# An antibody Fv against a GIY-YIG domain-containing protein

Target, a GIY-YIG domain-containing protein from Hyphomicrobiales: MSNLPFRPYTSVSPPTILWHGQSGVRYPFELWPIGTVFRDHPGVYIFCKPAANGNWDAVYIGETKSFQSRLTDGLAQHHQWVSIVHCGASHLCVMHVPGGLTLRERIETDLRRHIKTPCNLQ

Starting Fv, with heavy (HC) and light (LC) chains each numbered sequentially: VH: QVQLQESGPGLVKPSETLSLTCTVSGGSLDYSILSWVRQPPGKGLEWIGYILSSGFTDYNPSLKSRLTISVDMSKSQFSLTLSSATAADTAVYYCARMELDEDGRETVYWGQGTLVTVSS VL: DIVMTQSPLSLPVTPGEPASISCRSSQSLLDSDGDNDLAWYLQKPGQSPQLLIYLGSNRASGVPDRFSGSGSGTDFTLKISRVEAEDVGVYYCMQYYDIPYTFGQGTRLEIK

Co-folded model of the target and the binder:
Amino acid sequence: MSNLPFRPYTSVSPPTILWHGQSGVRYPFELWPIGTVFRDHPGVYIFCKPAANGNWDAVYIGETKSFQSRLTDGLAQHHQWVSIVHCGASHLCVMHVPGGLTLRERIETDLRRHIKTPCNLQ
Amino acid sequence: QVQLQESGPGLVKPSETLSLTCTVSGGSLDYSILSWVRQPPGKGLEWIGYILSSGFTDYNPSLKSRLTISVDMSKSQFSLTLSSATAADTAVYYCARMELDEDGRETVYWGQGTLVTVSS
Amino acid sequence: DIVMTQSPLSLPVTPGEPASISCRSSQSLLDSDGDNDLAWYLQKPGQSPQLLIYLGSNRASGVPDRFSGSGSGTDFTLKISRVEAEDVGVYYCMQYYDIPYTFGQGTRLEIK
């Protein structure tokens, strides 16, 4: 009897959640459970939790050159991890952003200026 | 198989608006940087600006007051307008699309370029 | 604006020999991630630019390993270990550390 090299999946593509920046731009993020294995891609991420009527509350907004490093391998060492868990975050929104740190920081700032994160100590 | 093609008038009169469209085929515009770059005849490259599929833009400050970059996701197009054209705007205009491959490596696709001449 | 200065401006080479192009920025391109926000492009005669190197030293998808980028901060080098006839064209460094993104003036590589 041989082992199968691949198992079929029953998963559906992740939902898209729009987060608004102070600029008026609506950013499309993929919504994933915390614990998802992410690839080594750069981008912007939002820890979030469910809110009323299918909406989401942001808990923490950050950027990284590697989703894999920050949100998979190094998750428990995230500098805000204890606070993120205490605030009830259950999910991560991720948006891939190529082109280097400057663009990621500009997007992160645009989001942080509009989105309230009362639980995120700031 | 991703291809980009610039289109628009090759001749623009001074003080009028320079307008170009880049049509992208063979791939999604999601999560890519959509850029405009120009090259005056016989000279080097000058960055104009970019737009993300979300609509986020950054512009070269030297052009910002006259410049609009926009994206139409339904047509897989992004566009450039530059008002109050002068002879200094004569250049070959390139559109480009930067994205990440499966392994996180950068890949950039370019259009063939289109010459726009600003002249009476 | 960050000024990018290339040398040499003209580089005649014999096929099969190495080539080296220098790029210097007016300020450090080393970002807080520890990466250098510097790219190298090749524009072959009559063609659009193509990306060779990003983040100072990473080869773009499909770029042969005879191309390598090195350096940090303000001083960067593109090396071609063995020049081939298809490598002729103008090489540009570009910084994307800060807006506006800016290119060097170009280095024309020619076969002698």
């Amino acid at each position: 009897m041989s082992n199968l090299p691949f198992r079929p999946y029953t998963s559906v593509s992740p939902p898209t959640i729009l987060w608004h920046g102070q600029s008026g731009v609506r950013y499309p993020f993929e919504l994933w459970p915390i614990g998802t294995v992410f690839r080594d891609h750069p981008g912007v991420y939002i820890f979030c939790k469910p809110a009323a009527n299918g909406n989401w509350d942001a808990v923490y907004i950050g950027e990284t050159k590697s989703f894999q490093s920050r949100l998979t391998d190094g998750l428990a060492q995230h500098h805000q991890w204890v606070s993120i868990v205490h605030c009830g975050a259950s999910h991560l929104c991720v948006m891939h952003v190529p082109g280097g740190l400057t663009l990621r920081e500009r997007i992160e700032t645009d989001l942080r200026r509009h989105i309230k994160t009362p639980c995120n100590l700031q | 198989q991703v291809q980009l093609q610039e289109s628009g008038p090759g001749l623009v009169k001074p003080s009028e608006t320079l307008s170009l469209t880049c049509t992208v085929s063979g791939g999604s515009l999601d999560y890519s940087i959509l850029s405009w770059v120009r090259q005056p005849p016989g000279k080097g490259l000058e960055w104009i600006g970019y737009i993300l599929s979300s609509g986020f833009t950054d512009y070269n400050p030297s052009l910002k007051s006259r410049l609009t970059i926009s994206v139409d996701m339904s047509k897989s197009q992004f566009s450039l307008t530059l008002s109050s054209a002068t002879a200094a705007d004569t250049a070959v205009y390139y559109c480009a699309r930067m994205e990440l491959d499966e392994d996180g490596r950068e890949t950039v696709y370019w259009g063939q370029g289109t010459l726009v001449t600003v002249s009476s | 604006d960050i000024v990018m200065t290339q040398s040499p401006l003209s580089l005649p080479v014999t096929p099969g020999e190495p080539a080296s192009i220098s790029c210097r920025s007016s300020q450090s391109l080393l970002d807080s991630d520890g990466d250098n926000d510097l790219a190298w492009y090749l524009q072959k005669p009559g063609q659009s630019p193509q990306l060779l190197i990003y983040l100072g030293s990473n080869r773009a998808s499909g770029v042969p390993d005879r191309f390598s980028g090195s350096g940090s901060g303000t001083d960067f080098t593109l090396k071609i270990s063995r020049v081939e006839a298809e490598d002729v064209g103008v090489y540009y460094c570009m910084q994307y550390y800060d807006i506006p993104y800016t290119f060097g003036q170009g280095t024309r590589l020619e076969i002698k």

All structures and effects on binding described here are computed predictions, not laboratory measurements.

## CDR-H2 and CDR-L1

The first candidate combines HC S54T, D58Q and D103N, and it underperforms the starting design badly in silico. In the parent, HC Ser54 rests against target Tyr27, HC Asp58 forms a salt bridge with target Arg106, and HC Asp103 grazes target Asp40 and His41. The candidate cannot be placed reliably. Losing the charge opposite target Arg106 is a plausible cause, though it is not isolated.

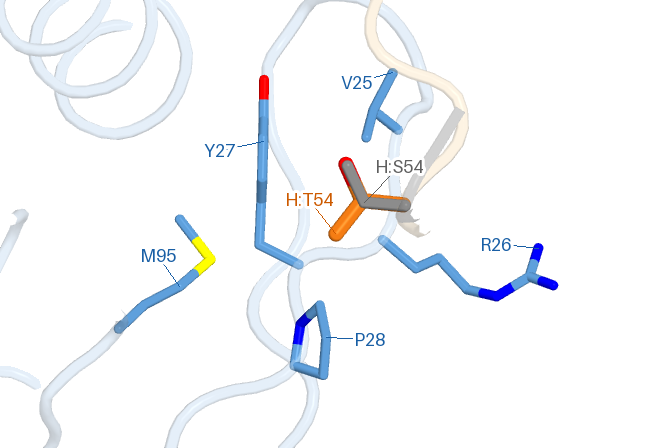
HC S54T overlaid on the parent's pose, with the old side chain gray, the new one orange, and target residues including Tyr27 blue. Throughout, dashed lines are the polar contacts of just the one model drawn; the discussion ignores those that don't recur across predictions.

LC D35E with Y101T comes out behind in the prediction. LC Glu35 keeps the aspartate's salt bridge to target Lys65 and adds packing against it, while LC position 101 has no stable target contact before or after. These contacts do not explain the setback.

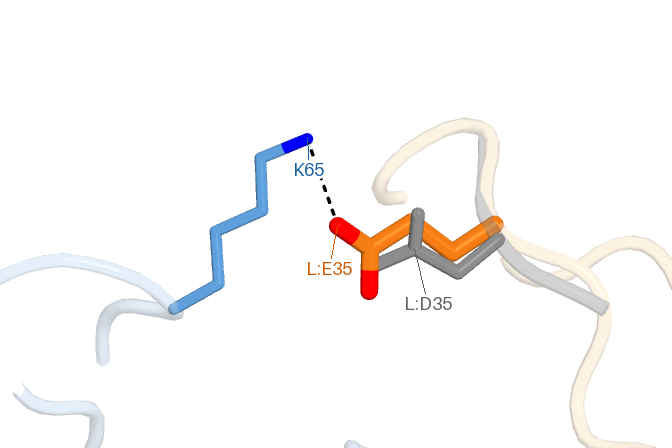
LC D35E beside target Lys65.

Together, HC Y31F, HC F56W and LC D33G are expected to hurt greatly. In the parent, HC Tyr31 lies against target Met95 and His96, and HC Phe56 against target Val25, Tyr27, Leu103 and Arg106. LC Asp33 pairs with target Arg104, which glycine cannot do. No dependable complex emerges, and any of these substitutions could be responsible.

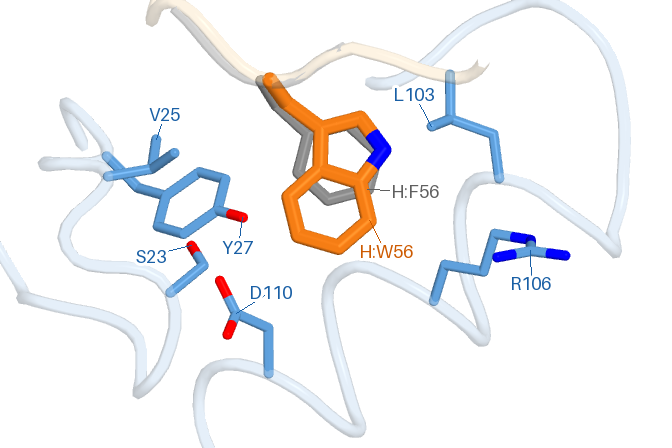
HC F56W among target Val25, Tyr27, Leu103 and Arg106.

HC F56L alone outperforms the parent in silico and is carried forward. Leucine keeps the contacts with target Val25, Tyr27 and Arg106 but gives up Leu103. Elsewhere, HC Glu106 gains a hydrogen bond to the backbone of target Gly99. This largely nonpolar patch may accommodate a smaller aliphatic side chain more easily than a rigid ring.

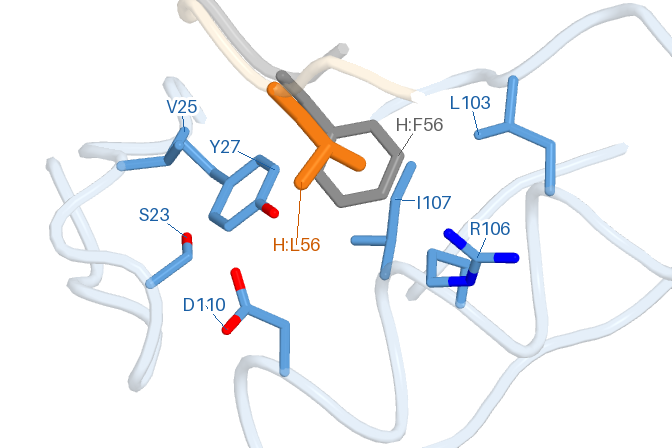
HC F56L with target Val25, Tyr27, Leu103 and Arg106.

The reversion HC L56F, paired with HC T107K, comes out far behind in the prediction. The parent's HC Leu56 sits on the target's Val25 patch, whereas HC Thr107 makes no lasting contact. The candidate has no reliable placement. Since it differs from the starting design only by T107K, the lysine probably contributes, perhaps by disturbing CDR-H3.

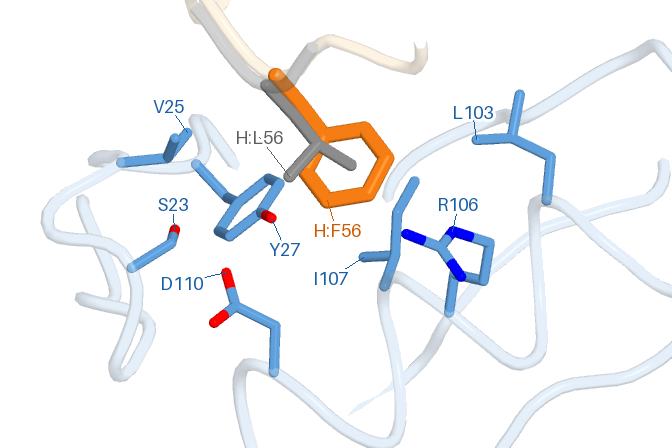
HC L56F facing target Val25, Tyr27 and Arg106.

## Around target Pro98, Leu103 and His41

A candidate carrying HC I33F, HC D103F and LC D35G underperforms severely in silico. Beforehand, HC Ile33 in CDR-H1 touches target Pro98 and Leu103, HC Asp103 skims target His41, and LC Asp35 pairs with target Lys65. The new arrangement is too uncertain to read. Added bulk and the missing salt bridge are both possible causes.

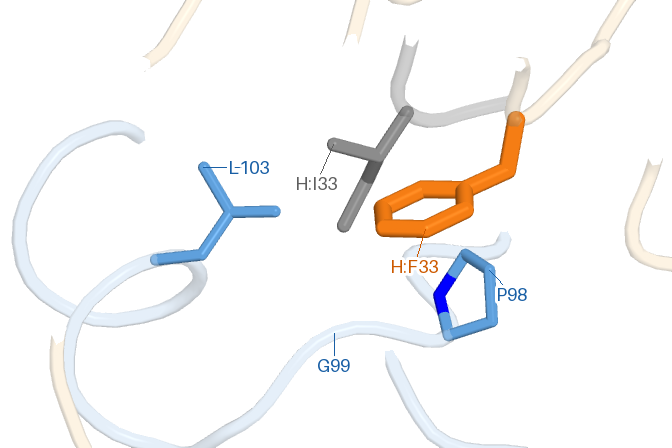
HC I33F near target Pro98, Gly99 and Leu103.

HC L52F, HC L100P and LC Y96F together finish level with the parent in the prediction and are not kept. HC Phe52 adds target Met95 and Val97 to its Leu103 and Ile107 contacts, and LC Phe96 reaches target Gly100 as well as Gly99. However, HC Pro100 retains target His96 while losing Pro42 and Pro98. HC Leu56 also leaves target Tyr27, and the HC Glu106 hydrogen bond disappears, so gains and losses may cancel.

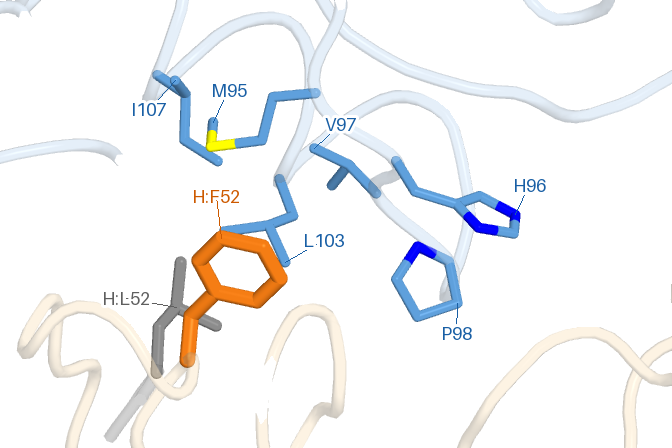
HC L52F among target Met95, Val97, Leu103 and Ile107.

Combining HC L52V, HC L56T and LC D35Q is expected to hurt substantially. The parent's two leucines cover target Leu103, Ile107, Val25, Tyr27 and Arg106, and LC Asp35 bridges to target Lys65. The candidate yields no trustworthy pose. Shorter side chains may leave the nonpolar surface poorly covered, and neutral glutamine cannot form a salt bridge.

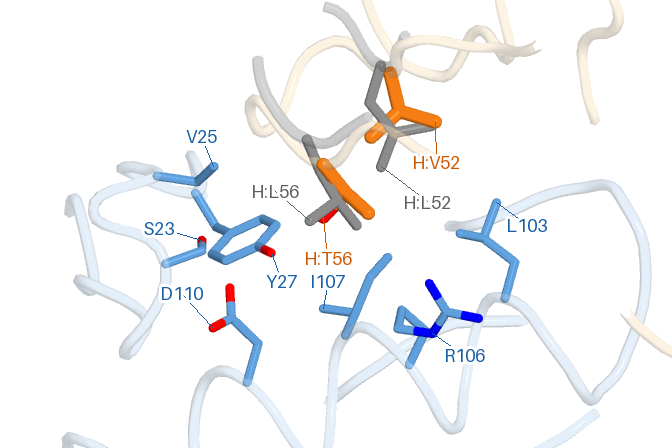
HC L56T and L52V overlaid on the parent's pose, near target Val25, Tyr27, Leu103 and Ile107.

HC E102D makes no appreciable difference in silico, so the parent stays. This CDR-H3 glutamate only brushes target Pro5, Arg39 and His41. Aspartate keeps the charge and makes a backbone hydrogen bond with target His41, without evident benefit.

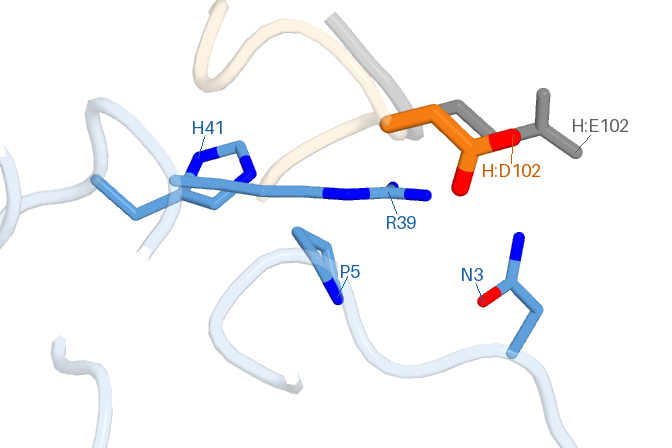
HC E102D near target Pro5, Arg39 and His41.

With HC I33Y, the candidate comes out behind in the prediction. Tyrosine preserves the isoleucine's contacts with target Pro98 and Leu103 and adds Gly99. Touching more of the target does not help here, possibly because a large ring with a polar tip fits this site awkwardly.

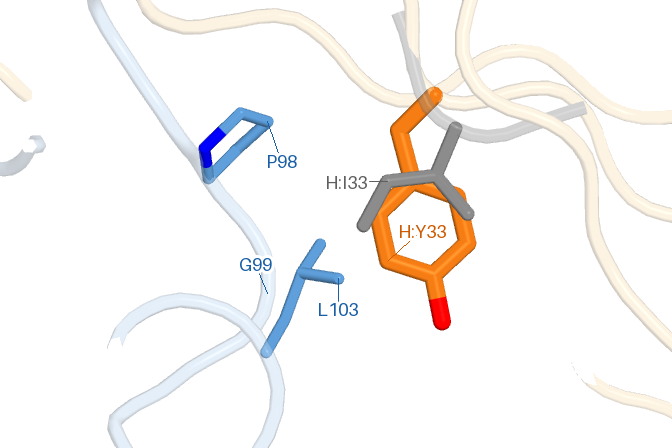
HC I33Y against target Pro98, Gly99 and Leu103.

## CDR-L3 and the heavy-chain loops near target Arg106

HC D58E with LC Y96M and Y97K comes out ahead in the prediction and becomes the parent. Each position keeps its role: HC Glu58 forms the salt bridge to target Arg106, LC Met96 lies on target Gly99, and LC Lys97 makes a backbone hydrogen bond with target Thr102. HC Tyr50 gains a hydrogen bond to target Arg106, while HC Leu56 loses target Tyr27. The longer acid may position the arginine better, but no single substitution can be credited.

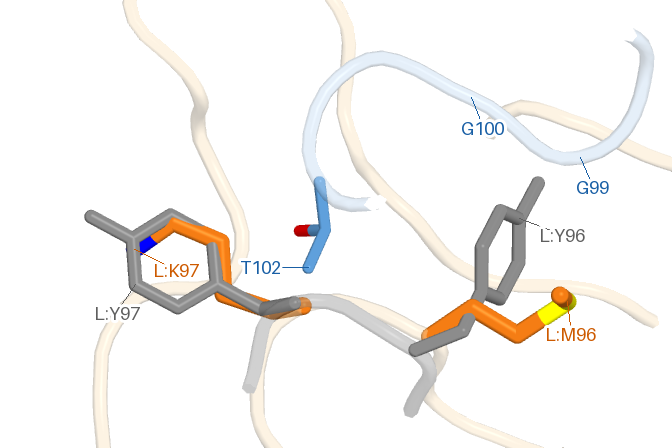
LC Y96M and Y97K beside target Gly99, Gly100 and Thr102.

HC G55L plus E99V underperforms by a wide margin in silico. HC Leu55 presses on target Val25, which glycine scarcely reached, and HC Leu56 loses that contact. HC position 99 stays at the fringe of target Pro98, while HC Leu100 gains target Val97. Replacing glycine may strain CDR-H2, although the lost CDR-H3 charge could also matter.

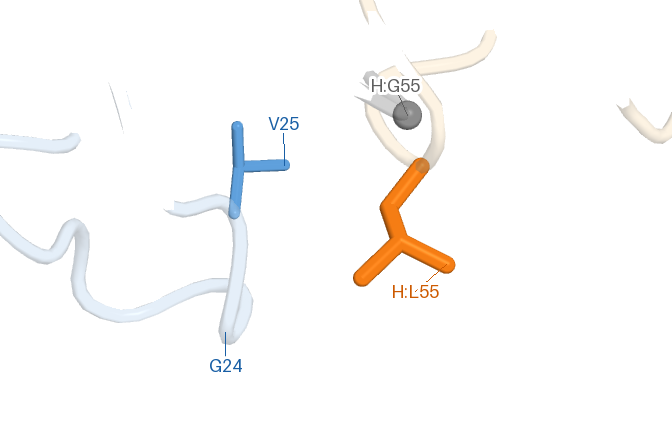
HC G55L next to target Gly24 and Val25.

The pair HC Y31K and Y50W is expected to hurt considerably. In the parent, HC Tyr31 covers target Pro28, Met95 and His96, and HC Tyr50 touches target Leu103 and hydrogen-bonds to Arg106. No credible placement results. Lysine lacks the flat packing face and tryptophan lacks the hydroxyl, so either could be at fault.

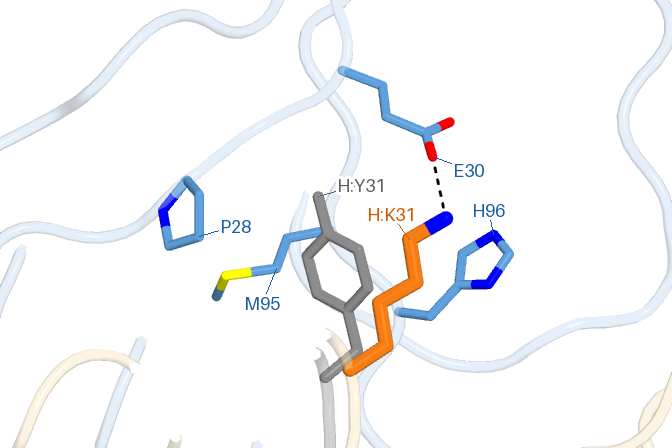
HC Y31K with target Pro28, Glu30, Met95 and His96.

HC E58T with LC M96S and K97N falls far behind in the prediction. The salt bridge to target Arg106 becomes a hydrogen bond from HC Thr58. LC Ser96 leaves target Gly99, LC Asn97 loses the backbone bond, and both merely graze target Thr102. HC Leu56 gains target Ile107, but HC Tyr31 loses target Pro28. The shorter side chains appear to loosen the modelled grip of both chains.

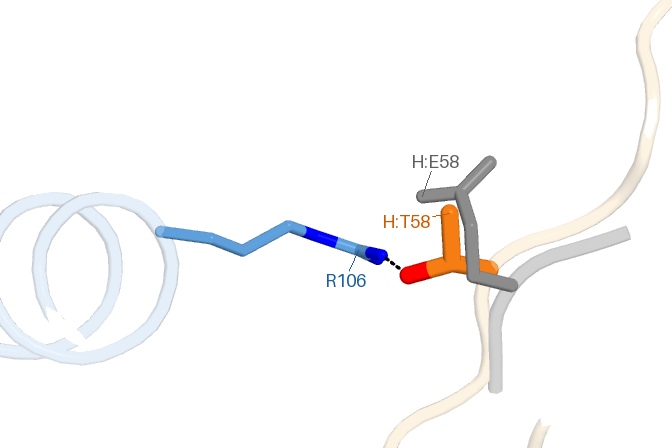
HC E58T opposite target Arg106.

## The target's His41 loop and Tyr27 strand

Tried on the current parent, HC E102D is expected to be about neutral and is not retained. Glutamate and aspartate both make a backbone hydrogen bond with target His41, which suggests that the acid's length matters little.

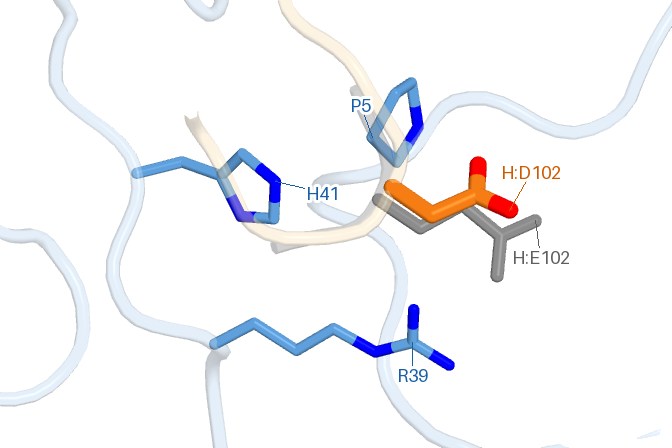
HC E102D alongside target Pro5, Arg39 and His41.

HC I33L with S54A outperforms the parent in silico, and both substitutions are kept. HC Leu33 holds target Leu103 but releases Pro98. HC Ala54 settles against target Tyr27, which the parent's serine only skimmed, and HC Leu52 shifts from target Leu103 to Tyr27. Better nonpolar coverage of that ring may explain the gain, though the two substitutions are not separated.

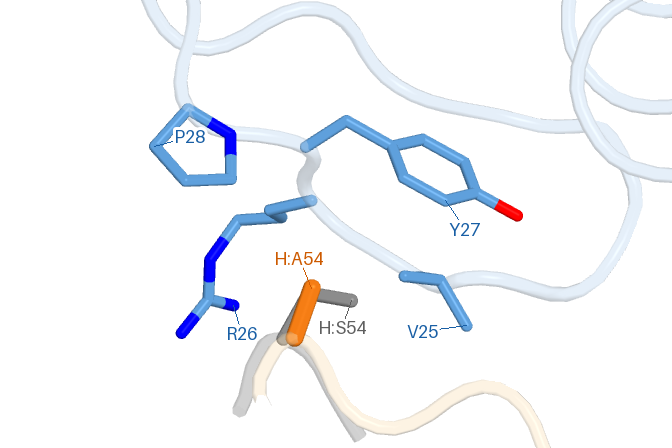
HC S54A beside target Val25, Arg26, Tyr27 and Pro28.

## The whole interface

The best design carries HC I33L, S54A, F56L and D58E with LC Y96M and Y97K. It comes out far ahead of the start in the prediction, with a confidently modelled interface.

Its sequence: VH: QVQLQESGPGLVKPSETLSLTCTVSGGSLDYSLLSWVRQPPGKGLEWIGYILSAGLTEYNPSLKSRLTISVDMSKSQFSLTLSSATAADTAVYYCARMELDEDGRETVYWGQGTLVTVSS VL: DIVMTQSPLSLPVTPGEPASISCRSSQSLLDSDGDNDLAWYLQKPGQSPQLLIYLGSNRASGVPDRFSGSGSGTDFTLKISRVEAEDVGVYYCMQMKDIPYTFGQGTRLEIK

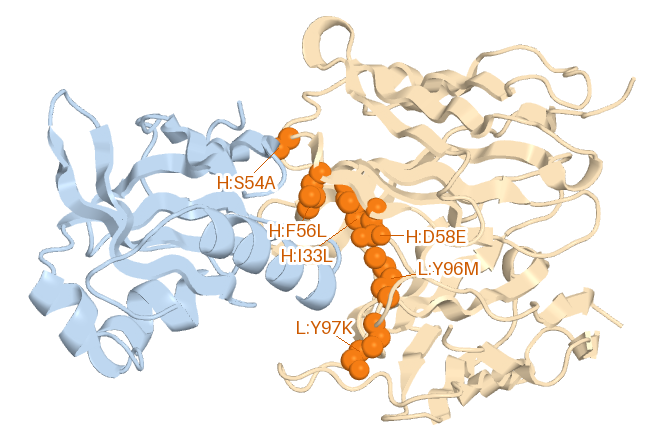
The final complex, with the target pale blue, the binder pale orange, and side chains that differ from the start as orange spheres.

The predictions favor compact nonpolar side chains over target Val25, Tyr27, Leu103 and Ile107: leucine at HC 33, 52 and 56, and alanine at HC 54. HC Tyr31, Met98 and Leu100, with LC Met96, cover the target stretch from Met95 to Gly99. The favored designs also meet the target's basic residues with acids, placing HC Glu58 at Arg106, LC Asp33 at Arg104 and LC Asp35 at Lys65. HC Tyr50 adds a hydrogen bond to target Arg106, and either acid serves at HC 102.

Single substitutions argue against tyrosine at HC 33 and favor leucine over phenylalanine at HC 56. Combined substitutions argue, less certainly, against removing the salt-bridging acids, replacing HC Tyr31, Tyr50 or Gly55, putting lysine at HC 107, or placing short polar residues at LC 96 and 97.